Biochemist: Which surface of the target does this antibody Fv cover? The target is the ribonuclease P protein component from Eubacteriales.

Target sequence: MPTYEKLKRNIDFTRVYRRGQHYSGRYLVLHAFKRREKERDALPRVGFAVAKKTRSSVERNRMKRLLREVFRLSELQLLPGNDIIVTARWQDQEPDQKTLGKELLYLLRKMELTKEA

Starting antibody: VH: EVQLVQSGAEVKKPGSSVKVSCKASGGTSKKYIISWVRQAPGQGLEWMGGIYVYFDVTNYAQKFQGRVTITADESTSTAYMELSSLRSEDTAVYYCARTPGPRSKDHSWGQGTLVTVSS VL: NFMLTQPHSVSESPGKTVTISCTRSSGRISDFNVYWYQQRPGSAPTTVIYRDSNRPSGVPDRFSGSIDSSSNSASLTISGLKTEDEADYYCQSGNFLQIGLVFGGGTKLTVL

Folding the sequences together gives this model.
Amino acid sequence: MPTYEKLKRNIDFTRVYRRGQHYSGRYLVLHAFKRREKERDALPRVGFAVAKKTRSSVERNRMKRLLREVFRLSELQLLPGNDIIVTARWQDQEPDQKTLGKELLYLLRKMELTKEA
Amino acid sequence: EVQLVQSGAEVKKPGSSVKVSCKASGGTSKKYIISWVRQAPGQGLEWMGGIYVYFDVTNYAQKFQGRVTITADESTSTAYMELSSLRSEDTAVYYCARTPGPRSKDHSWGQGTLVTVSS
Amino acid sequence: NFMLTQPHSVSESPGKTVTISCTRSSGRISDFNVYWYQQRPGSAPTTVIYRDSNRPSGVPDRFSGSIDSSSNSASLTISGLKTEDEADYYCQSGNFLQIGLVFGGGTKLTVL
Repeated sequence: MPTYEKLKRNIDFTRVYRRGQHYSGRYLVLHAFKRREKERDALPRVGFAVAKKTRSSVERNRMKRLLREVFRLSELQLLPGNDIIVTARWQDQEPDQKTLGKELLYLLRKMELTKEA
Repeated sequence: EVQLVQSGAEVKKPGSSVKVSCKASGGTSKKYIISWVRQAPGQGLEWMGGIYVYFDVTNYAQKFQGRVTITADESTSTAYMELSSLRSEDTAVYYCARTPGPRSKDHSWGQGTLVTVSS
Repeated sequence: NFMLTQPHSVSESPGKTVTISCTRSSGRISDFNVYWYQQRPGSAPTTVIYRDSNRPSGVPDRFSGSIDSSSNSASLTISGLKTEDEADYYCQSGNFLQIGLVFGGGTKLTVL
């Protein structure tokens, strides 16, 4: 049984970036937007992104895959009614899964987006 | 199915420390969450803290902050709970439990470890 | 911090239905997971409901969990009561990740 849905539409990404809050770590940026009152009990939606610059499409897809795997391994339960974007922003030195997971957990705590298992 | 096996009963003096182990076997790999829960004689269940084993991220109940340390050894699939500065009111059965997460169907409690604190 | 309040005891006859309540003092109960545990005398607890309404493998479907947002409470319902259901029952819920988990005070179910 899924605990979140994919955030797919460009307009939904744009809304999160424009109207949401964000918090930055060393390797990740989280953006989150609390949906309208009617949708506050709906499943959270999660999107994965890579900070732009001169990266190839192969590199960007690899970085997104790493983010998805770390998110999956964290066993997190997200609060309903939120649209969340997890953005990779490291450049040369790629962090390992444990480092990313620790930072992900930290950022989600700061933004009050996750609950105890 | 995951099985959780805890270390044996202990008798301790006030002011000392105790370290209880909890070994997971028969189930998922190294990516699991272990909670520690205690129960004093005739009382209810009390959450002490927990650990995301793979990421080595801990969270402690405020009551035990500063006295409890929860650790894990991923290579042996064993979690540990250490409680220091023991008092007679710390006499309890201590349980480890695998708390069901969004992807886990495994629902396991250890058999419990009686810790008796007496002079 | 929040509290989970359960009745101290409930009793009912074999074959009947009992409901055990679990009321949350602050924060919306529907925003956080609710777990139910059964503990028979002298035994470790076992999980009978996880994440509000789900049953682990091996738990009979006569055990069900529900959430009532209007009363800010969760309920464990046991239908077709059997004498082996006589036990203590605890609810558990949490908060935001860093705050931790809380157990209810427990309910002694007697099957007469």

Structural biologist: It covers a helical face and the neighbouring loops. The heavy chain lies over target L73 to Q77 and the helix bearing K98, K102 and L105, while the light chain meets target R109 and the tail ending at A117. Every structure and binding effect here is a model prediction, not an experimental finding. Numbering is sequential along each chain, and antibody residues are marked heavy or light.

Biochemist: What does heavy P102L do in the first step?

Structural biologist: It is predicted to strengthen binding and is carried forward. Like the proline, this CDR-H3 leucine rests against target T3, E75 and Q77, but it adds a backbone hydrogen bond to E75. Proline lacks an amide hydrogen and constrains the backbone, so replacing it may allow that bond.

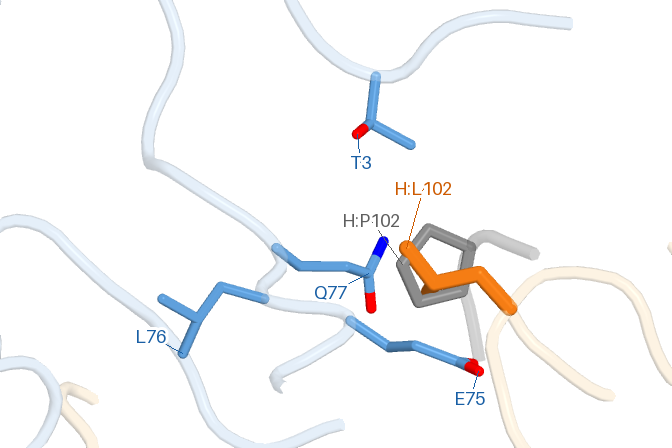
Heavy P102L beside target T3, E75, L76 and Q77, with the old side chain gray, the new one orange and target residues blue. These views use one predicted model apiece and draw its polar contacts as dashes; some don't hold up in repeat predictions, and the text doesn't count them.

Biochemist: And light Y35I on that background?

Structural biologist: Predicted affinity is about the same, so tyrosine stays. This CDR-L1 residue lies against target A117 and hydrogen-bonds to its backbone, whereas isoleucine only grazes it. That interaction appears dispensable.

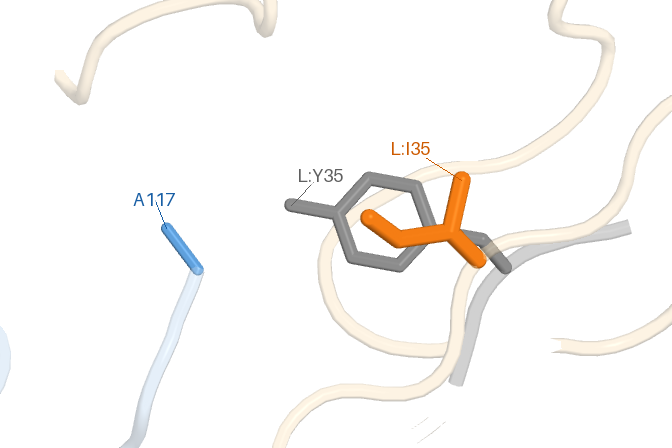
Light Y35I with target A117.

Biochemist: What about light N33Y, in the same loop?

Structural biologist: It is expected to reduce affinity sharply and is dropped. The asparagine hydrogen-bonds to target Q77 and the E116 backbone while touching K115. The tyrosine variant cannot be placed reliably, so I can only infer that a bulky ring fits this polar spot poorly.

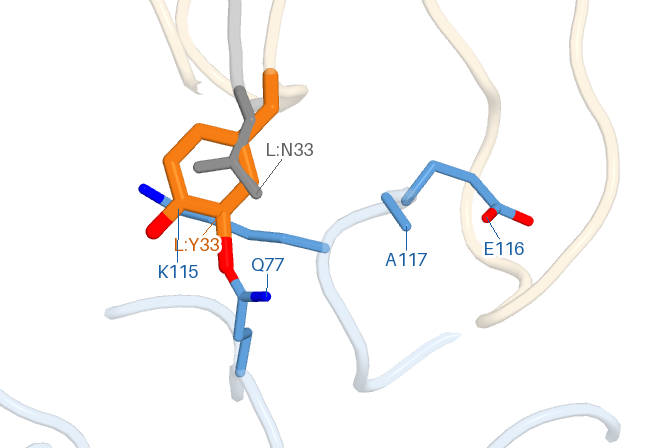
Light N33Y with target Q77, K115, E116 and A117.

Biochemist: How does light R28Y/S30K fare?

Structural biologist: Predicted binding hardly changes, and neither substitution is kept. Light R28 in CDR-L1 touches target R40 despite their like charges; tyrosine makes no lasting contact. Light S30 has no consistent partner, and lysine merely brushes target D41 and K115. Both positions seem peripheral.

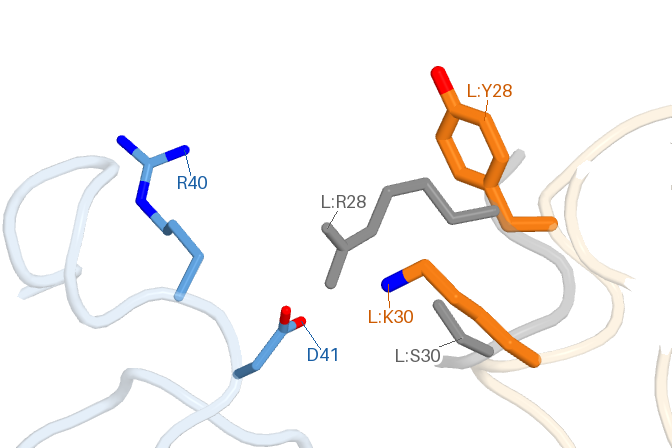
Light R28Y/S30K with target R40 and D41.

Biochemist: What happens with heavy D56E?

Structural biologist: Expected affinity stays level, so aspartate remains. Either acid in this CDR-H2 position only skims target K102, and the extra methylene brings no firmer contact with it.

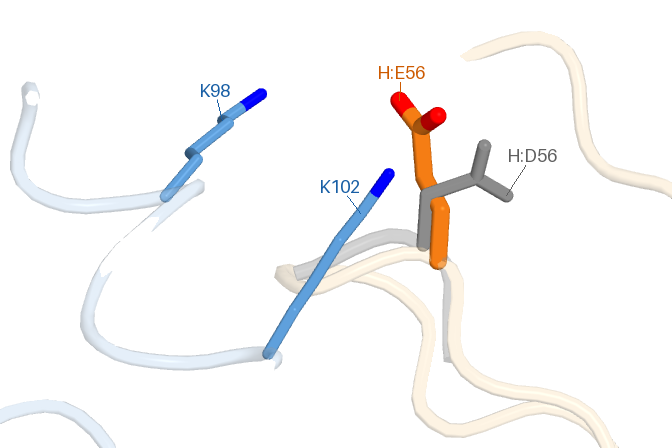
Heavy D56E with target K98 and K102.

Biochemist: And heavy K31I?

Structural biologist: That is expected to enhance affinity, and it joins heavy P102L in the best design so far. Both side chains in this CDR-H1 position lie against target L73 and E75, but lysine puts a positive charge near target R72. Isoleucine plausibly helps by removing that repulsion while preserving the packing.

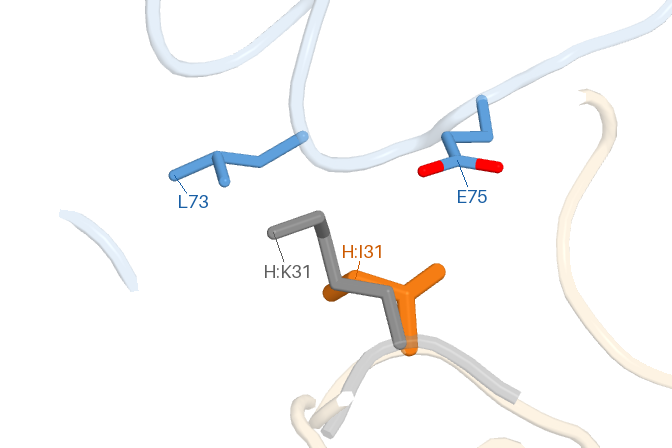
Heavy K31I with target L73 and E75.

Biochemist: What if that position changes again, with heavy I31T?

Structural biologist: Binding is predicted to be similar, and isoleucine stays. Threonine gives up contact with target E75, but still touches L73 and hydrogen-bonds to its backbone. Two different neutral residues serving equally well supports the idea that lysine's charge is the drawback.

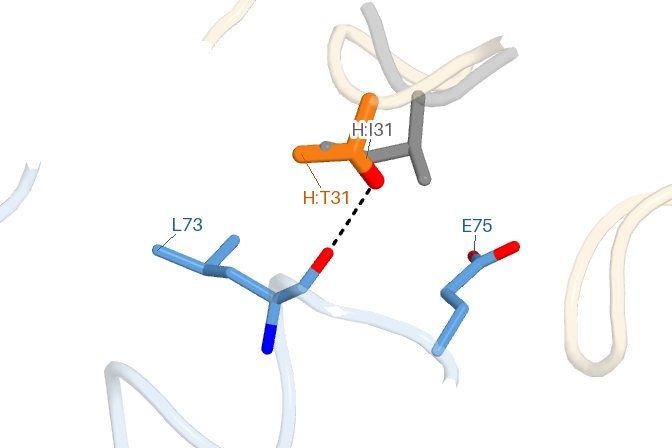
Heavy I31T with target L73 and E75.

Biochemist: What does light R28N do?

Structural biologist: It leaves predicted affinity essentially unchanged and is not adopted. The arginine now forms a salt bridge with target D41 while sitting near the positive R40; asparagine engages neither. Attraction and repulsion may cancel, or a new salt bridge between light D52 and target K115 may compensate.

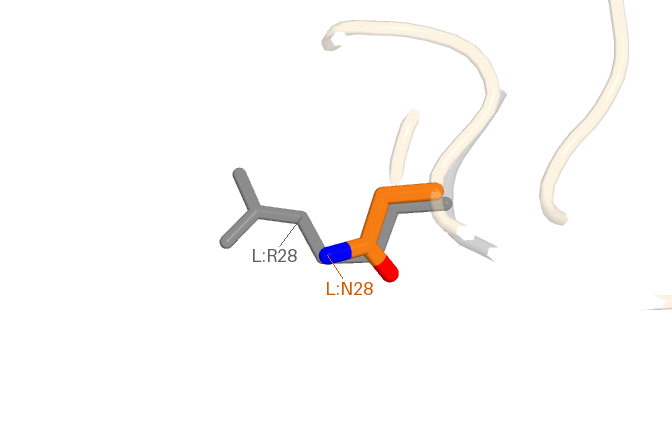
Light R28N, with the old binder laid onto the new pose and no target residue near enough to draw.

Biochemist: How about heavy Y52V with light S30P?

Structural biologist: The pair is predicted to weaken binding and is set aside. Heavy Y52 in CDR-H2 touches target S74 and L105 and hydrogen-bonds to the S74 backbone; valine retains only L105. Light S30 grazes target K115, whereas proline makes a backbone hydrogen bond to it. Losing the tyrosine's reach is a plausible cause, but this step does not separate the substitutions.

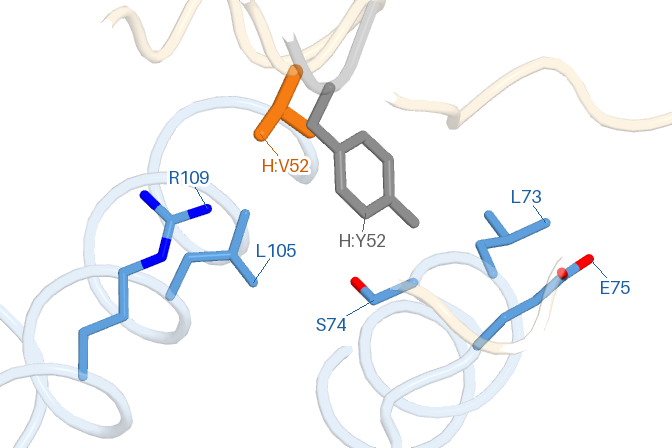
Heavy Y52V with target L73, S74, E75, L105 and R109.

Biochemist: And light F32Y/L101Y?

Structural biologist: Together they are expected to enhance affinity greatly, and both are carried forward. In CDR-L1, light F32 scarcely reaches target K115, while tyrosine settles against it. In CDR-L3, light L101 lies against target E116, and tyrosine instead offers a hydrogen bond, which suits a carboxylate. Elsewhere, heavy D56 gains a salt bridge and backbone hydrogen bond with target K102, and heavy V57 reaches target Y106, although some other contacts disappear. Neither substitution can take the credit alone.

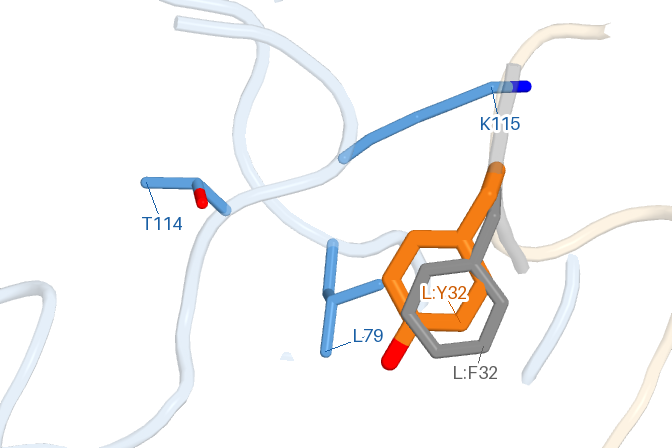
Light F32Y with target L79, T114 and K115.

Biochemist: What comes of heavy Y52D/V57W?

Structural biologist: It is predicted to weaken binding severely and is rejected. Heavy Y52 bonds to the target S74 backbone and touches L105 and A117, while heavy V57 sits against target K102, L105 and Y106. The variant has no dependable pose from which to read contacts. A charge beside target L105, a large ring crowding the helix, or both could be responsible.

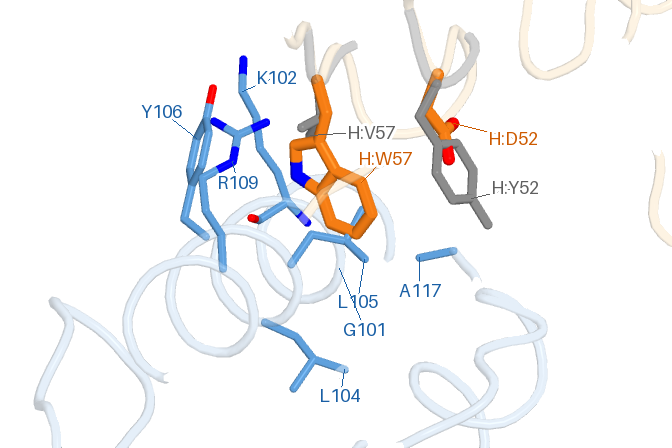
Heavy Y52D/V57W laid onto the earlier design's pose, with target G101, K102, L104, L105, Y106, R109 and A117.

Biochemist: What about heavy I31T with light Y35H?

Structural biologist: Expected affinity is much the same, so the best design so far stands. Threonine again trades contact with target E75 for a hydrogen bond to the L73 backbone. Light Y35 now hydrogen-bonds to target E116, and histidine finds no stable partner. This fits the tolerance both positions show in earlier steps.

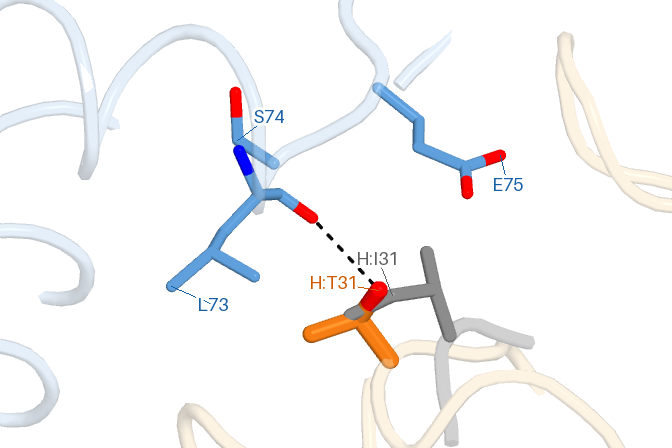
Heavy I31T with target L73, S74 and E75.

Biochemist: How does heavy Y54W do?

Structural biologist: It is expected to reduce affinity, so tyrosine stays. This CDR-H2 ring spans target L73 and K98, while tryptophan touches only K98. Heavy F55 also loses target L73, and heavy I31 loses target E75, suggesting that the larger ring unsettles its neighbours.

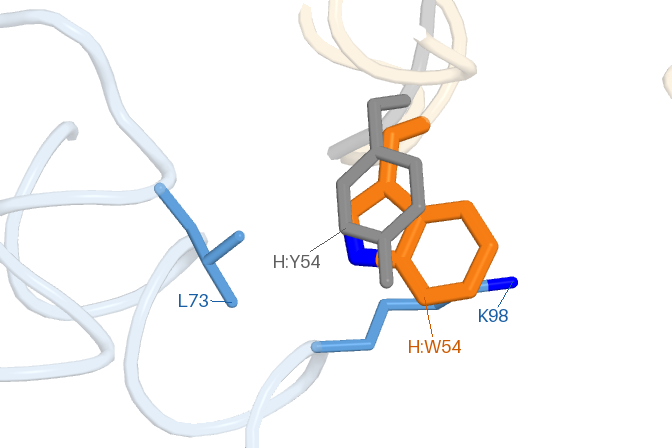
Heavy Y54W with target L73 and K98.

Biochemist: And light L97M?

Structural biologist: The substitution is predicted to weaken binding and is not kept. This CDR-L3 leucine nestles among target L105, L108, R109, T114 and A117. Methionine preserves the backbone hydrogen bond to R109 but loses L108 and T114. Both are hydrophobic, so leucine's branched shape probably fills the site better.

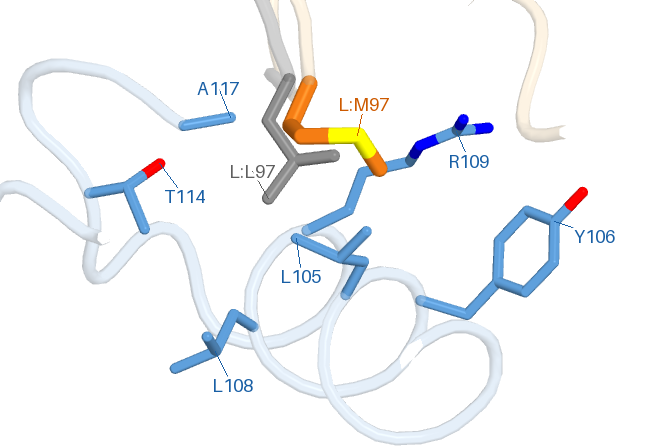
Light L97M with target L105, Y106, L108, R109, T114 and A117.

Biochemist: What is the effect of heavy F55T?

Structural biologist: It is expected to reduce affinity substantially, and phenylalanine remains. The CDR-H2 ring contacts target L73, S74, K98, G101 and L105, whereas threonine keeps only G101. The pose shifts, and heavy D56 and V57 lose interactions with the helix. Glycine's lack of a side chain probably leaves a hollow that a ring fills and threonine cannot.

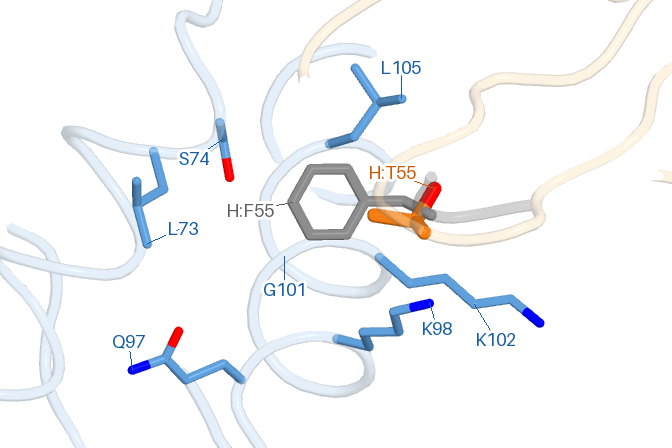
Heavy F55T with target L73, S74, Q97, K98, G101, K102 and L105.

Biochemist: How about heavy R103F with light L97D?

Structural biologist: That combination is predicted to weaken binding markedly and is discarded. Heavy R103 in CDR-H3, though near the positive target R72, makes a salt bridge and backbone hydrogen bond with E75; phenylalanine merely rests against E75. Aspartate at light 97 holds none of leucine's contacts, as might be expected of a charge in a largely hydrophobic site. Either loss could matter, and their shares are unresolved.

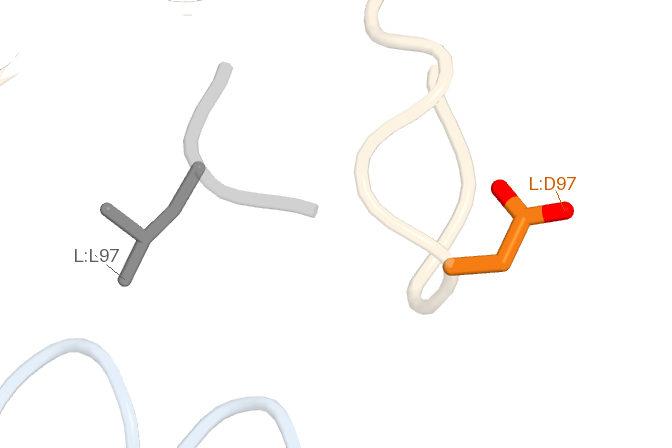
Light L97D, with the old binder laid onto the new pose and no target residue near enough to draw.

Biochemist: Which design comes out best overall?

Structural biologist: The one carrying heavy K31I/P102L and light F32Y/L101Y. It is predicted to bind far more strongly than the start, and its interface is modelled with confidence.

Final antibody: VH: EVQLVQSGAEVKKPGSSVKVSCKASGGTSKIYIISWVRQAPGQGLEWMGGIYVYFDVTNYAQKFQGRVTITADESTSTAYMELSSLRSEDTAVYYCARTPGLRSKDHSWGQGTLVTVSS VL: NFMLTQPHSVSESPGKTVTISCTRSSGRISDYNVYWYQQRPGSAPTTVIYRDSNRPSGVPDRFSGSIDSSSNSASLTISGLKTEDEADYYCQSGNFLQIGYVFGGGTKLTVL

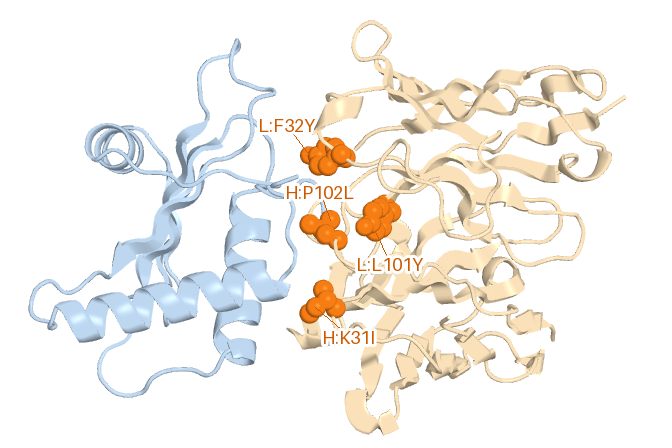
The whole final complex, with the target pale blue, the binder pale orange and the side chains that differ from the start as orange spheres.

Biochemist: So what does this target want from a binder?

Structural biologist: The predictions favor well-fitted hydrophobic side chains around target L73 and L105: phenylalanine at heavy 55, tyrosine rather than tryptophan at heavy 54, and leucine rather than methionine at light 97. Near target R72 and E75, they favor a neutral residue at heavy 31 and leucine over proline at heavy 102.

Along the target's tail, they favor hydrogen-bonding groups, with a compact asparagine at light 33 and tyrosines at light 32 and 101, supported as a pair. Keeping heavy Y52, V57 and R103 also looks prudent, though that evidence comes only from combined substitutions. Light 28, 30 and 35 appear more forgiving, and heavy 56 accepts either acid in the background where they are compared.

The predictions argue against adding bulk at light 33 or heavy 54, shrinking heavy 55 and, less certainly, placing acidic side chains beside target L105.